# Side-chain changes in a nanobody designed against a sigma factor domain protein

The target is an RNA polymerase sigma factor 70 region 4 type 2 domain-containing protein from Oceanobacillus.

Target sequence: MKEIGNHIIKRVRKGNNQAFQKLVQHYQHSIYTLSILMLGNEKKAEVLATETFLYAYSHINDYIKADMKFSVWLYQSMASLAQRQLEEGCNKRDAKMKISTEGILLYLLNIPFKKRLAIILNCCYHLSEREISEVLHTPRSEIRSYIYQVREKLAKELRCADSIKEADFLCSLG

Starting nanobody, numbered sequentially along its chain: QVQLQESGGGLVQAGGSLRLSCAASGNTFSYYALGWYRQAPGKEREFVAAISYSGRTAYADSVKGRFTISRDNAKNTVYLQMNSLKPEDTAVYYCASLLRMYWGQGTQVTVSS

Modelled complex:
């Protein structure tokens, strides 16, 4: 994912509307797609995506103090909001949403939150283990273990040519 | 399609209050985040405030403490309570969705000194 220009971020801080719209347009697809993969529900994904951008707008000064890429900070913000939403109890998957990606999406929705987010960010968003560690507030060694465990399970449960097509599809979502 | 209809604009004296409403049609999109933008003559449209379906709000610094955004999800309506109005708040106020490019036609707010 190409980072948005720092001058856009500074203009968002000053209340510039075009800058905020550019920020939203730049990251909207990646944030909404990530939200779908994490929650399996279009309504909840829309709500999570919009809450992430509203949070980012209100807390943009926290990013300026952070030593990380803006995208990593944005994913960290989204992860915190998503985890709170899941703890509040209603994560009902959209059954119709599964028809187009059912094998891999179903698997992802049935693994724990940290493992799910770790594999998606690594495979589809190309984040390093260090960056994922920052998103999840989780040691790099545990992130490496999560990614290894999920890749091993996918390799065992998805057969050769057909499994490769499903894995390639997942990695193309980022 | 979502249609957004603003109401509540008008002329008010400085220091006064006004409440804008934005009714959204299309109940399948009732969960969208909605907000308010404004455009003064000769200036770019600027963000004022937004509210998510779950009630998370964001405000431009220029209106914090004076404006309050709220929503009634049963009525699919978003409100902007504007207090302590200043002449520099004079603008056309637009209701808009945050992620989807739906805009209302705008309502004029004029604050006289």
């Amino acid at each position: 994912m190409k980072e948005i220009g720092n001058h856009i971020i500074k203009r968002v801080r000053k209340g510039n509307n075009q800058a905020f719209q550019k920020l939203v347009q730049h990251y909207q697809h990646s944030i909404y797609t990530l939200s779908i993969l994490m929650l399996g529900n279009e309504k909840k994904a829309e709500v999570l995506a919009t809450e992430t951008f509203l949070y980012a707008y209100s807390h943009i000064n926290d990013y300026i103090k952070a030593d990380m890429k803006f995208s990593v900070w944005l994913y960290q913000s989204m992860a915190s909001l998503a985890q709170r939403q899941l703890e509040e109890g209603c994560n009902k998957r959209d059954a119709k949403m599964k028809i187009s990606t059912e094998g891999i999406l179903l698997y992802l929705l049935n693994i724990p939150f940290k493992k799910r987010l770790a594999i998606i960010l690594n495979c589809c968003y190309h984040l390093s283990e260090r960056e994922i560690s920052e998103v999840l507030h989780t040691p790099r060694s545990e992130i490496r273990s999560y990614i290894y465990q999920v890749r091993e399970k996918l390799a065992k449960e998805l057969r050769c040519a057909d499994s490769i097509k499903e894995a390639d599809f997942l990695c193309s979502l980022g | 399609q979502v249609q957004l209809q603003e109401s509540g604009g008008g002329l008010v004296q400085a220091g006064g209050s006004l409440r804008l409403s934005c009714a959204a049609s299309g109940n399948t999109f009732s969960y969208y985040a909605l907000g308010w933008y404004r455009q003064a003559p000769g200036k770019e449209r600027e963000f004022v405030a937004a509210i998510s379906y779950s009630g998370r709000t964001a405000y431009a610094d220029s209106v914090k403490g004076r404006f309050t955004i709220s929503r009634d999800n049963a009525k699919n309506t978003v409100y902007l309570q504007m207090n302590s109005l200043k002449p520099e708040d004079t603008a056309v106020y637009y209701c808009a969705s945050l992620l989807r490019m739906y805009w209302g036609q705008g309502t004029q707010v004029t604050v006289s000194s």

None of these binders has been made or assayed, and all structures and binding effects are computed predictions.

1. The variant p.Tyr32His/p.Leu99Asn alters a CDR1 tyrosine that rests against target Glu46 and a CDR3 leucine that lies on target Thr50 and Phe53. Following these changes, the binder is predicted to hold the target far less tightly than the starting design, which remains the running best. No reliable binding arrangement emerges. A polar amide probably suits the phenylalanine ring poorly, but the histidine may also contribute.

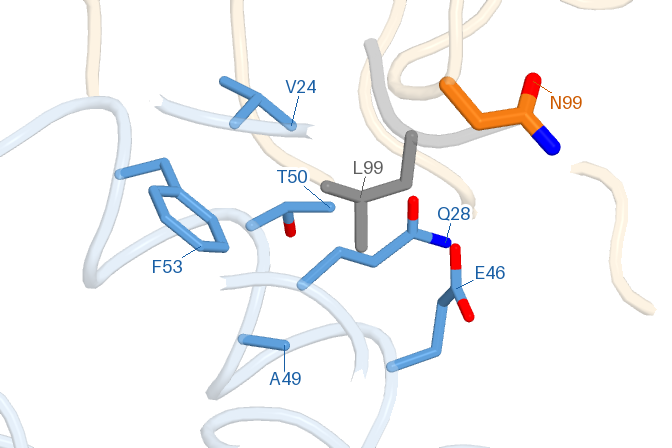
The p.Leu99Asn change overlaid on the earlier pose near target Thr50 and Phe53, with the old side chain gray, the new one orange and target residues blue. These views use one predicted model apiece and draw its polar contacts as dashes; the text goes by what most predictions agree on, which may be fewer bonds.

2. In CDR2, p.Ser54Arg replaces a serine that hydrogen-bonds to target Glu51. Predicted affinity increases relative to the running best, and the change is kept. The arginine gives up that bond but lies against target Val47 and forms a salt bridge with target Glu88, while binder Glu44 gains contact with target Gln18. Reaching an acidic group too distant for serine likely explains the gain.

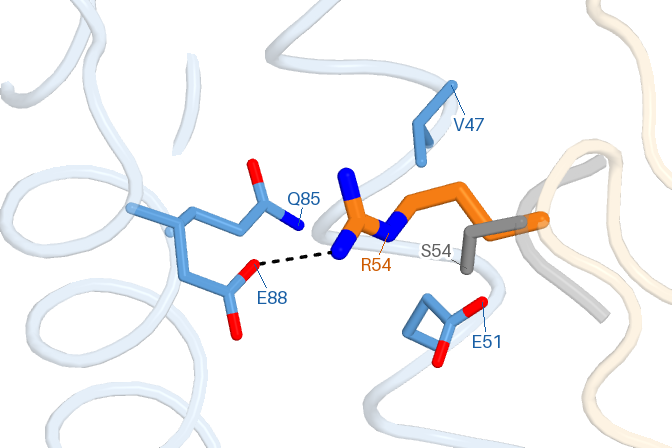
The p.Ser54Arg change with target Val47, Glu51 and Glu88.

3. The change p.Ala50Gly removes a CDR2 methyl group that only grazes target Leu54. The model has this binder binding much worse, so the alanine stays. The variant finds no dependable placement on the target. So slight a contact does not explain the loss; glycine may loosen the strand leading into the loop.

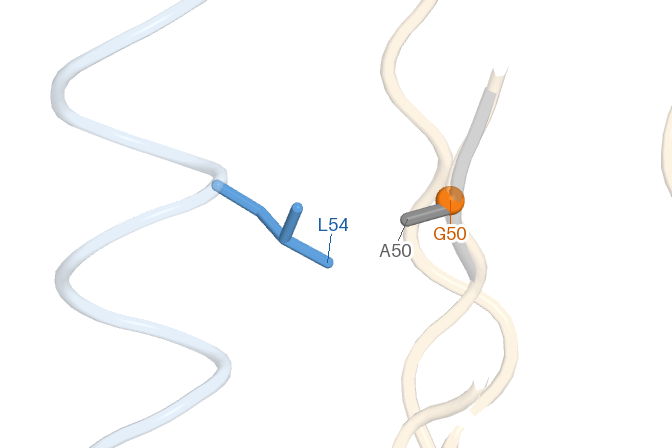
The p.Ala50Gly change overlaid on the earlier pose beside target Leu54.

4. With p.Tyr53Glu, an acid replaces the CDR2 ring that leans on target Lys43 and Val47. This variant is predicted to perform far worse than the running best and is dropped. Its position on the target is uncertain. Although glutamate could in principle pair with the lysine, covering the nonpolar valine with a broad ring seems to matter more.

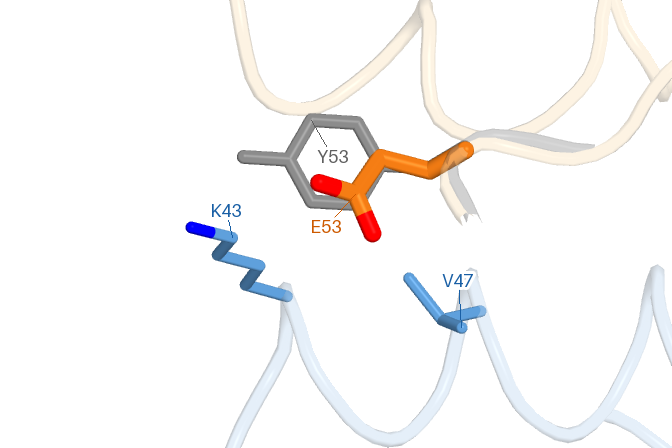
The p.Tyr53Glu change overlaid on the earlier pose near target Lys43 and Val47.

5. The variant p.Tyr31Phe/p.Ser52Arg takes the hydroxyl from a CDR1 ring touching target Lys43 and Glu46, and enlarges a CDR2 serine hydrogen-bonded to target Glu51. It is expected to bind much less strongly than the running best, and neither change is kept. No convincing complex forms. Arginine complements glutamate in charge but may not fit where serine sits, though the two changes cannot be separated here.

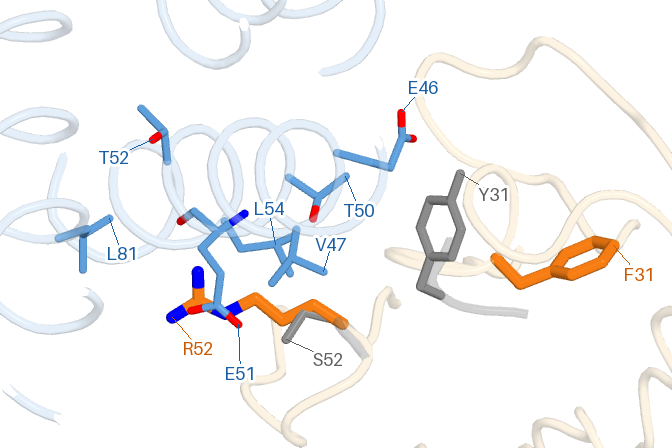
The p.Tyr31Phe/p.Ser52Arg changes overlaid on the earlier pose near target Glu46, Val47, Thr50 and Glu51.

6. Both changes in p.Phe29Leu/p.Tyr32Ser fall in CDR1, where Phe29 has no lasting target contact and Tyr32 rests on target Glu46. The predicted result is improved binding, and the pair joins Arg54 in the running best. The new serine hydrogen-bonds to target Glu46, while the leucine still makes no consistent contact. Binder Tyr31 gains target Val47, and binder Tyr53 loses target Lys43. A small hydrogen-bond donor plausibly suits the carboxylate better than a ring does, but the leucine could help by reshaping the loop.

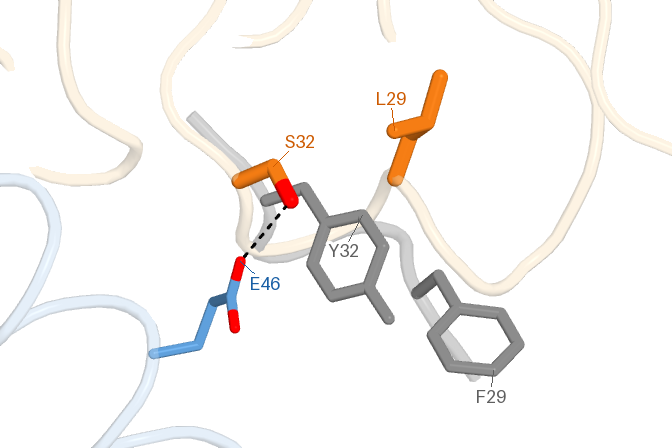
The p.Phe29Leu/p.Tyr32Ser changes with target Glu46.

7. The variant p.Tyr31Trp/p.Ala58Ser enlarges the CDR1 ring now touching target Lys43, Glu46 and Val47, and adds a hydroxyl to a CDR2 alanine lying against target Leu54. With these changes the binder is expected to bind far less tightly, so the running best stands. The model cannot place it with confidence. Tryptophan may crowd its neighbors, serine may be too polar beside the leucine, or both.

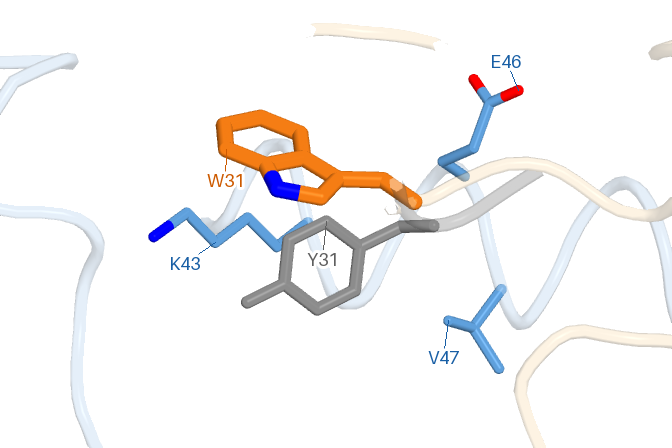
The p.Tyr31Trp change overlaid on the earlier pose near target Lys43, Glu46 and Val47.

8. The single change p.Ser52His returns to the CDR2 serine that nestles against target Glu51 and hydrogen-bonds to it. Computed affinity falls sharply from that of the running best, and the serine is retained. No settled binding mode appears. Histidine can also donate a hydrogen bond, so its bulk is the likelier problem, in line with the earlier variant carrying arginine here.

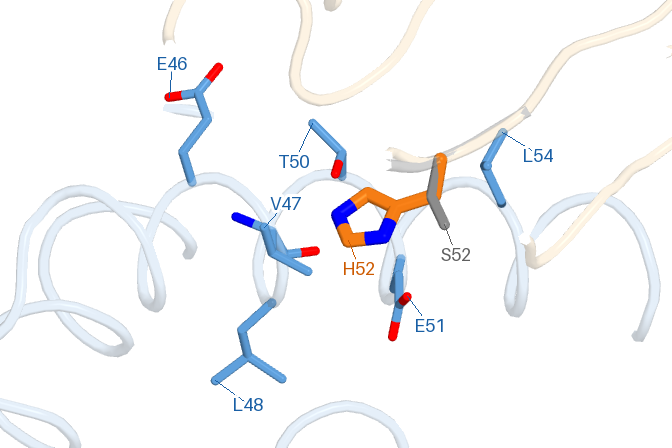
The p.Ser52His change overlaid on the earlier pose near target Val47, Thr50 and Glu51.

9. In CDR1, p.Ala33Asn swaps a methyl group pressed against target Thr50 for an amide. The change is predicted to make binding much worse and is discarded. The complex is left poorly defined. A site where alanine already reaches the target probably has little room for a larger polar group.

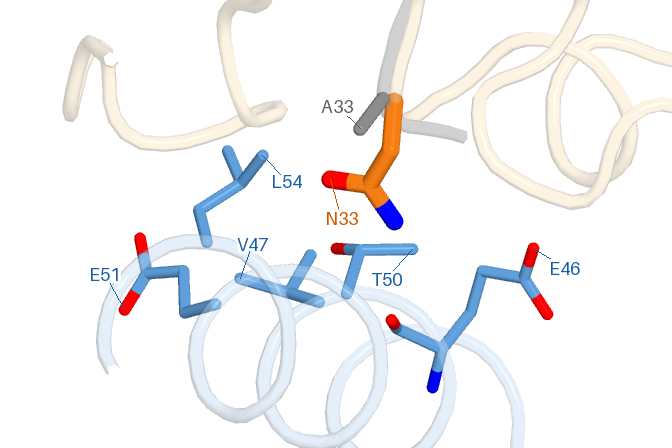
The p.Ala33Asn change overlaid on the earlier pose near target Val47, Thr50 and Glu51.

10. The variant p.Ile51Met/p.Ser52Val alters adjacent CDR2 residues, an isoleucine that just brushes target Leu54 and the serine bonded to target Glu51. In the model it performs far worse than the running best, and both changes are dropped. It has no trustworthy placement. Valine is fairly small, but it is branched and lacks a hydroxyl, so position 52 may need hydrogen bonding as well as compactness. The methionine's share is unknown.

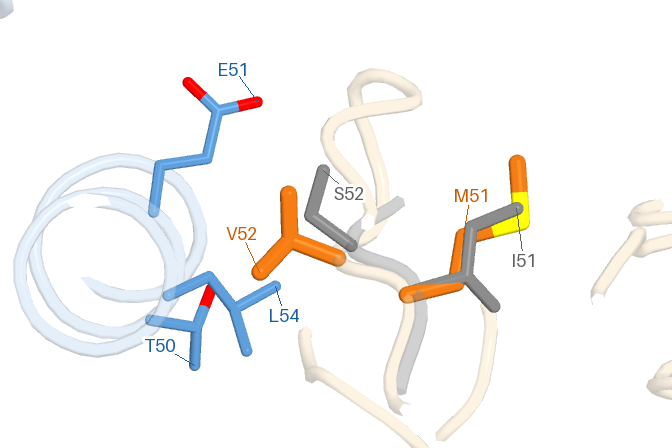
The p.Ile51Met/p.Ser52Val changes overlaid on the earlier pose near target Thr50, Glu51 and Leu54.

11. The variant p.Ala50Gly/p.Leu99Asn combines two earlier changes, at the CDR2 alanine skimming target Leu54 and the CDR3 leucine on target Thr50 and Phe53. It is predicted to bind much less strongly than the running best and is not carried forward. Its arrangement on the target is unresolved. The glycine caused a large predicted loss by itself, so this says little about the asparagine.

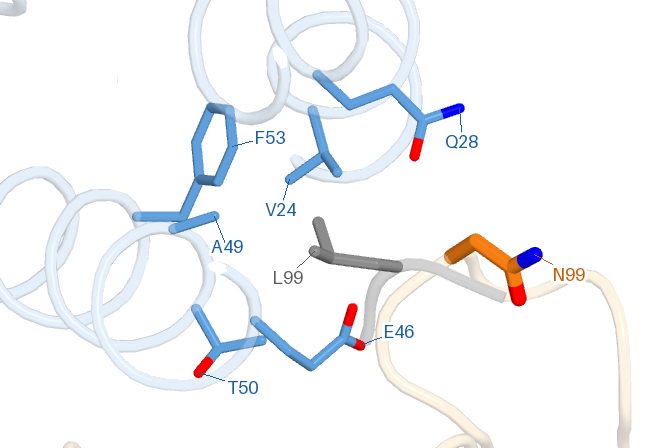
The p.Leu99Asn change overlaid on the earlier pose near target Ala49, Thr50 and Phe53.

12. In p.Tyr31Trp/p.Arg54Asp, the CDR1 ring on target Lys43, Glu46 and Val47 grows, and the CDR2 arginine that touches target Val47 and pairs with target Glu88 becomes an acid. The computed outcome is far poorer binding, leaving the running best unchanged. No credible complex is found. Aspartate would forfeit the salt bridge and bring negative charge near target Glu51 and Glu88, although the tryptophan may be harmful too.

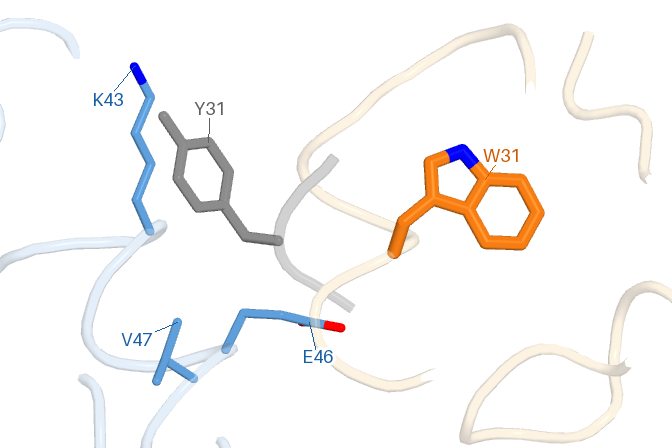
The p.Tyr31Trp change overlaid on the earlier pose beside target Lys43, Glu46 and Val47.

13. The variant p.Arg54Gln/p.Leu98Phe neutralizes the arginine paired with target Glu88 and enlarges a CDR3 leucine seated among target Phe20, Thr50 and Leu54. Following these changes, the binder is predicted to attach far less tightly, and neither is adopted. The model settles on no clear binding position. Glutamine cannot form a salt bridge, and phenylalanine may overfill the leucine's site; either could account for the loss.

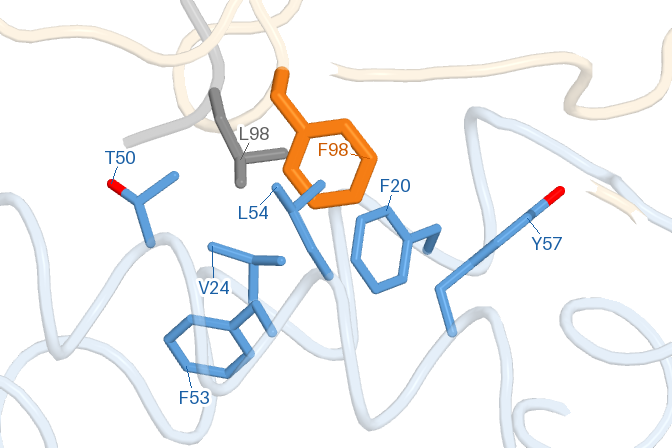
The p.Leu98Phe change with target Phe20, Thr50, Phe53 and Leu54.

14. The change p.Leu99Phe puts a ring in place of the CDR3 leucine on target Thr50 and Phe53. Predicted affinity drops steeply against the running best, so the leucine stays. The phenylalanine keeps both contacts and adds target Gln28, Tyr32, Glu46 and Ala49, but binder Leu98 loses its contact with target Thr50. The rigid ring may push its neighbor out of place, showing that wider contact need not mean a better fit.

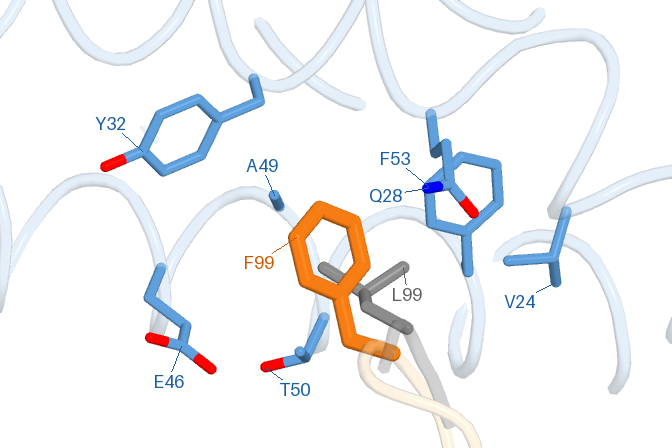
The p.Leu99Phe change with target Gln28, Tyr32, Glu46, Ala49, Thr50 and Phe53.

15. With p.Leu99Met, the same leucine on target Thr50 and Phe53 becomes an unbranched, flexible side chain. The change is predicted to make the binder bind better, and it enters the running best. Methionine keeps both contacts and extends to target Gln28 and Ala49, while binder Arg100 gains a backbone hydrogen bond with target Gln28. Unlike phenylalanine, it leaves the contacts of binder Leu98 intact, probably because it can bend to fit the space.

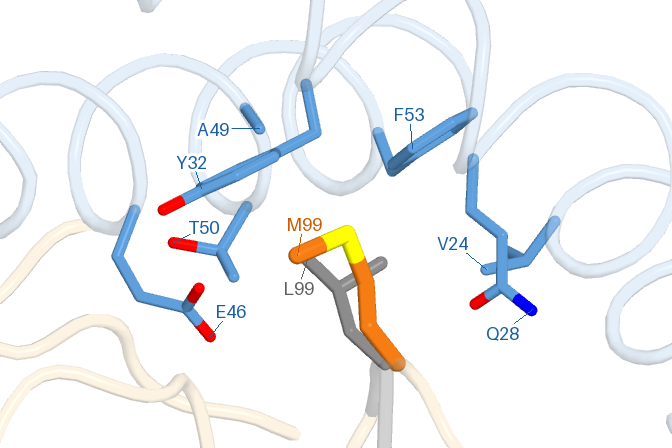
The p.Leu99Met change with target Gln28, Ala49, Thr50 and Phe53.

The best design overall carries p.Phe29Leu/p.Tyr32Ser/p.Ser54Arg/p.Leu99Met. It is predicted to bind far better than the starting nanobody, with a confidently modelled interface.

Final sequence: QVQLQESGGGLVQAGGSLRLSCAASGNTLSYSALGWYRQAPGKEREFVAAISYRGRTAYADSVKGRFTISRDNAKNTVYLQMNSLKPEDTAVYYCASLMRMYWGQGTQVTVSS

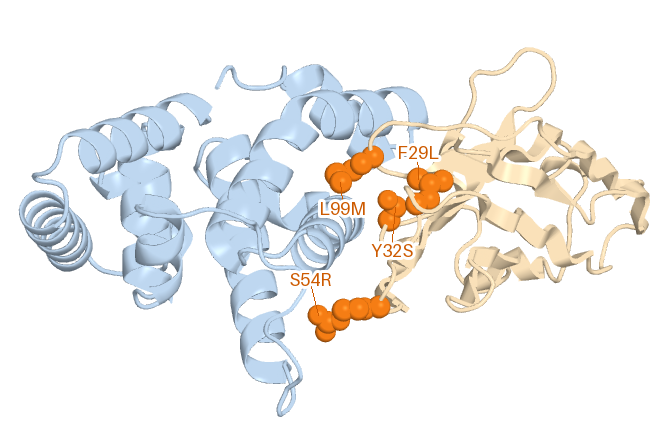
The final complex, with the target pale blue, the binder pale orange and the side chains that differ from the start shown as orange spheres.

Against this target, the predictions favor closely fitted nonpolar side chains on the helical surface around target Thr50, Phe53 and Leu54. On the binder, that means small alanines at 33 and 58, leucine at 98 and flexible methionine at 99. Binder Tyr31 and Tyr53 cover target Val47, while framework Phe47 rests on target Asn17, Phe20 and Tyr57. The target's acidic residues are best met by hydrogen-bond donors and positive charges: binder Ser32 and Arg100 for target Glu46, binder Ser52 for target Glu51, and binder Arg54 for target Glu88.

The predictions most clearly disfavor asparagine at binder position 33, glycine at 50, histidine at 52, glutamate at 53 and phenylalanine at 99. Replacing binder Tyr31, Ala58 or Leu98, or removing the positive charge at 54, also fares poorly, though only ever in combination with another change. Overall, the modelled interface rewards long, flexible side chains where there is a partner to reach, and small ones where the two proteins already sit close.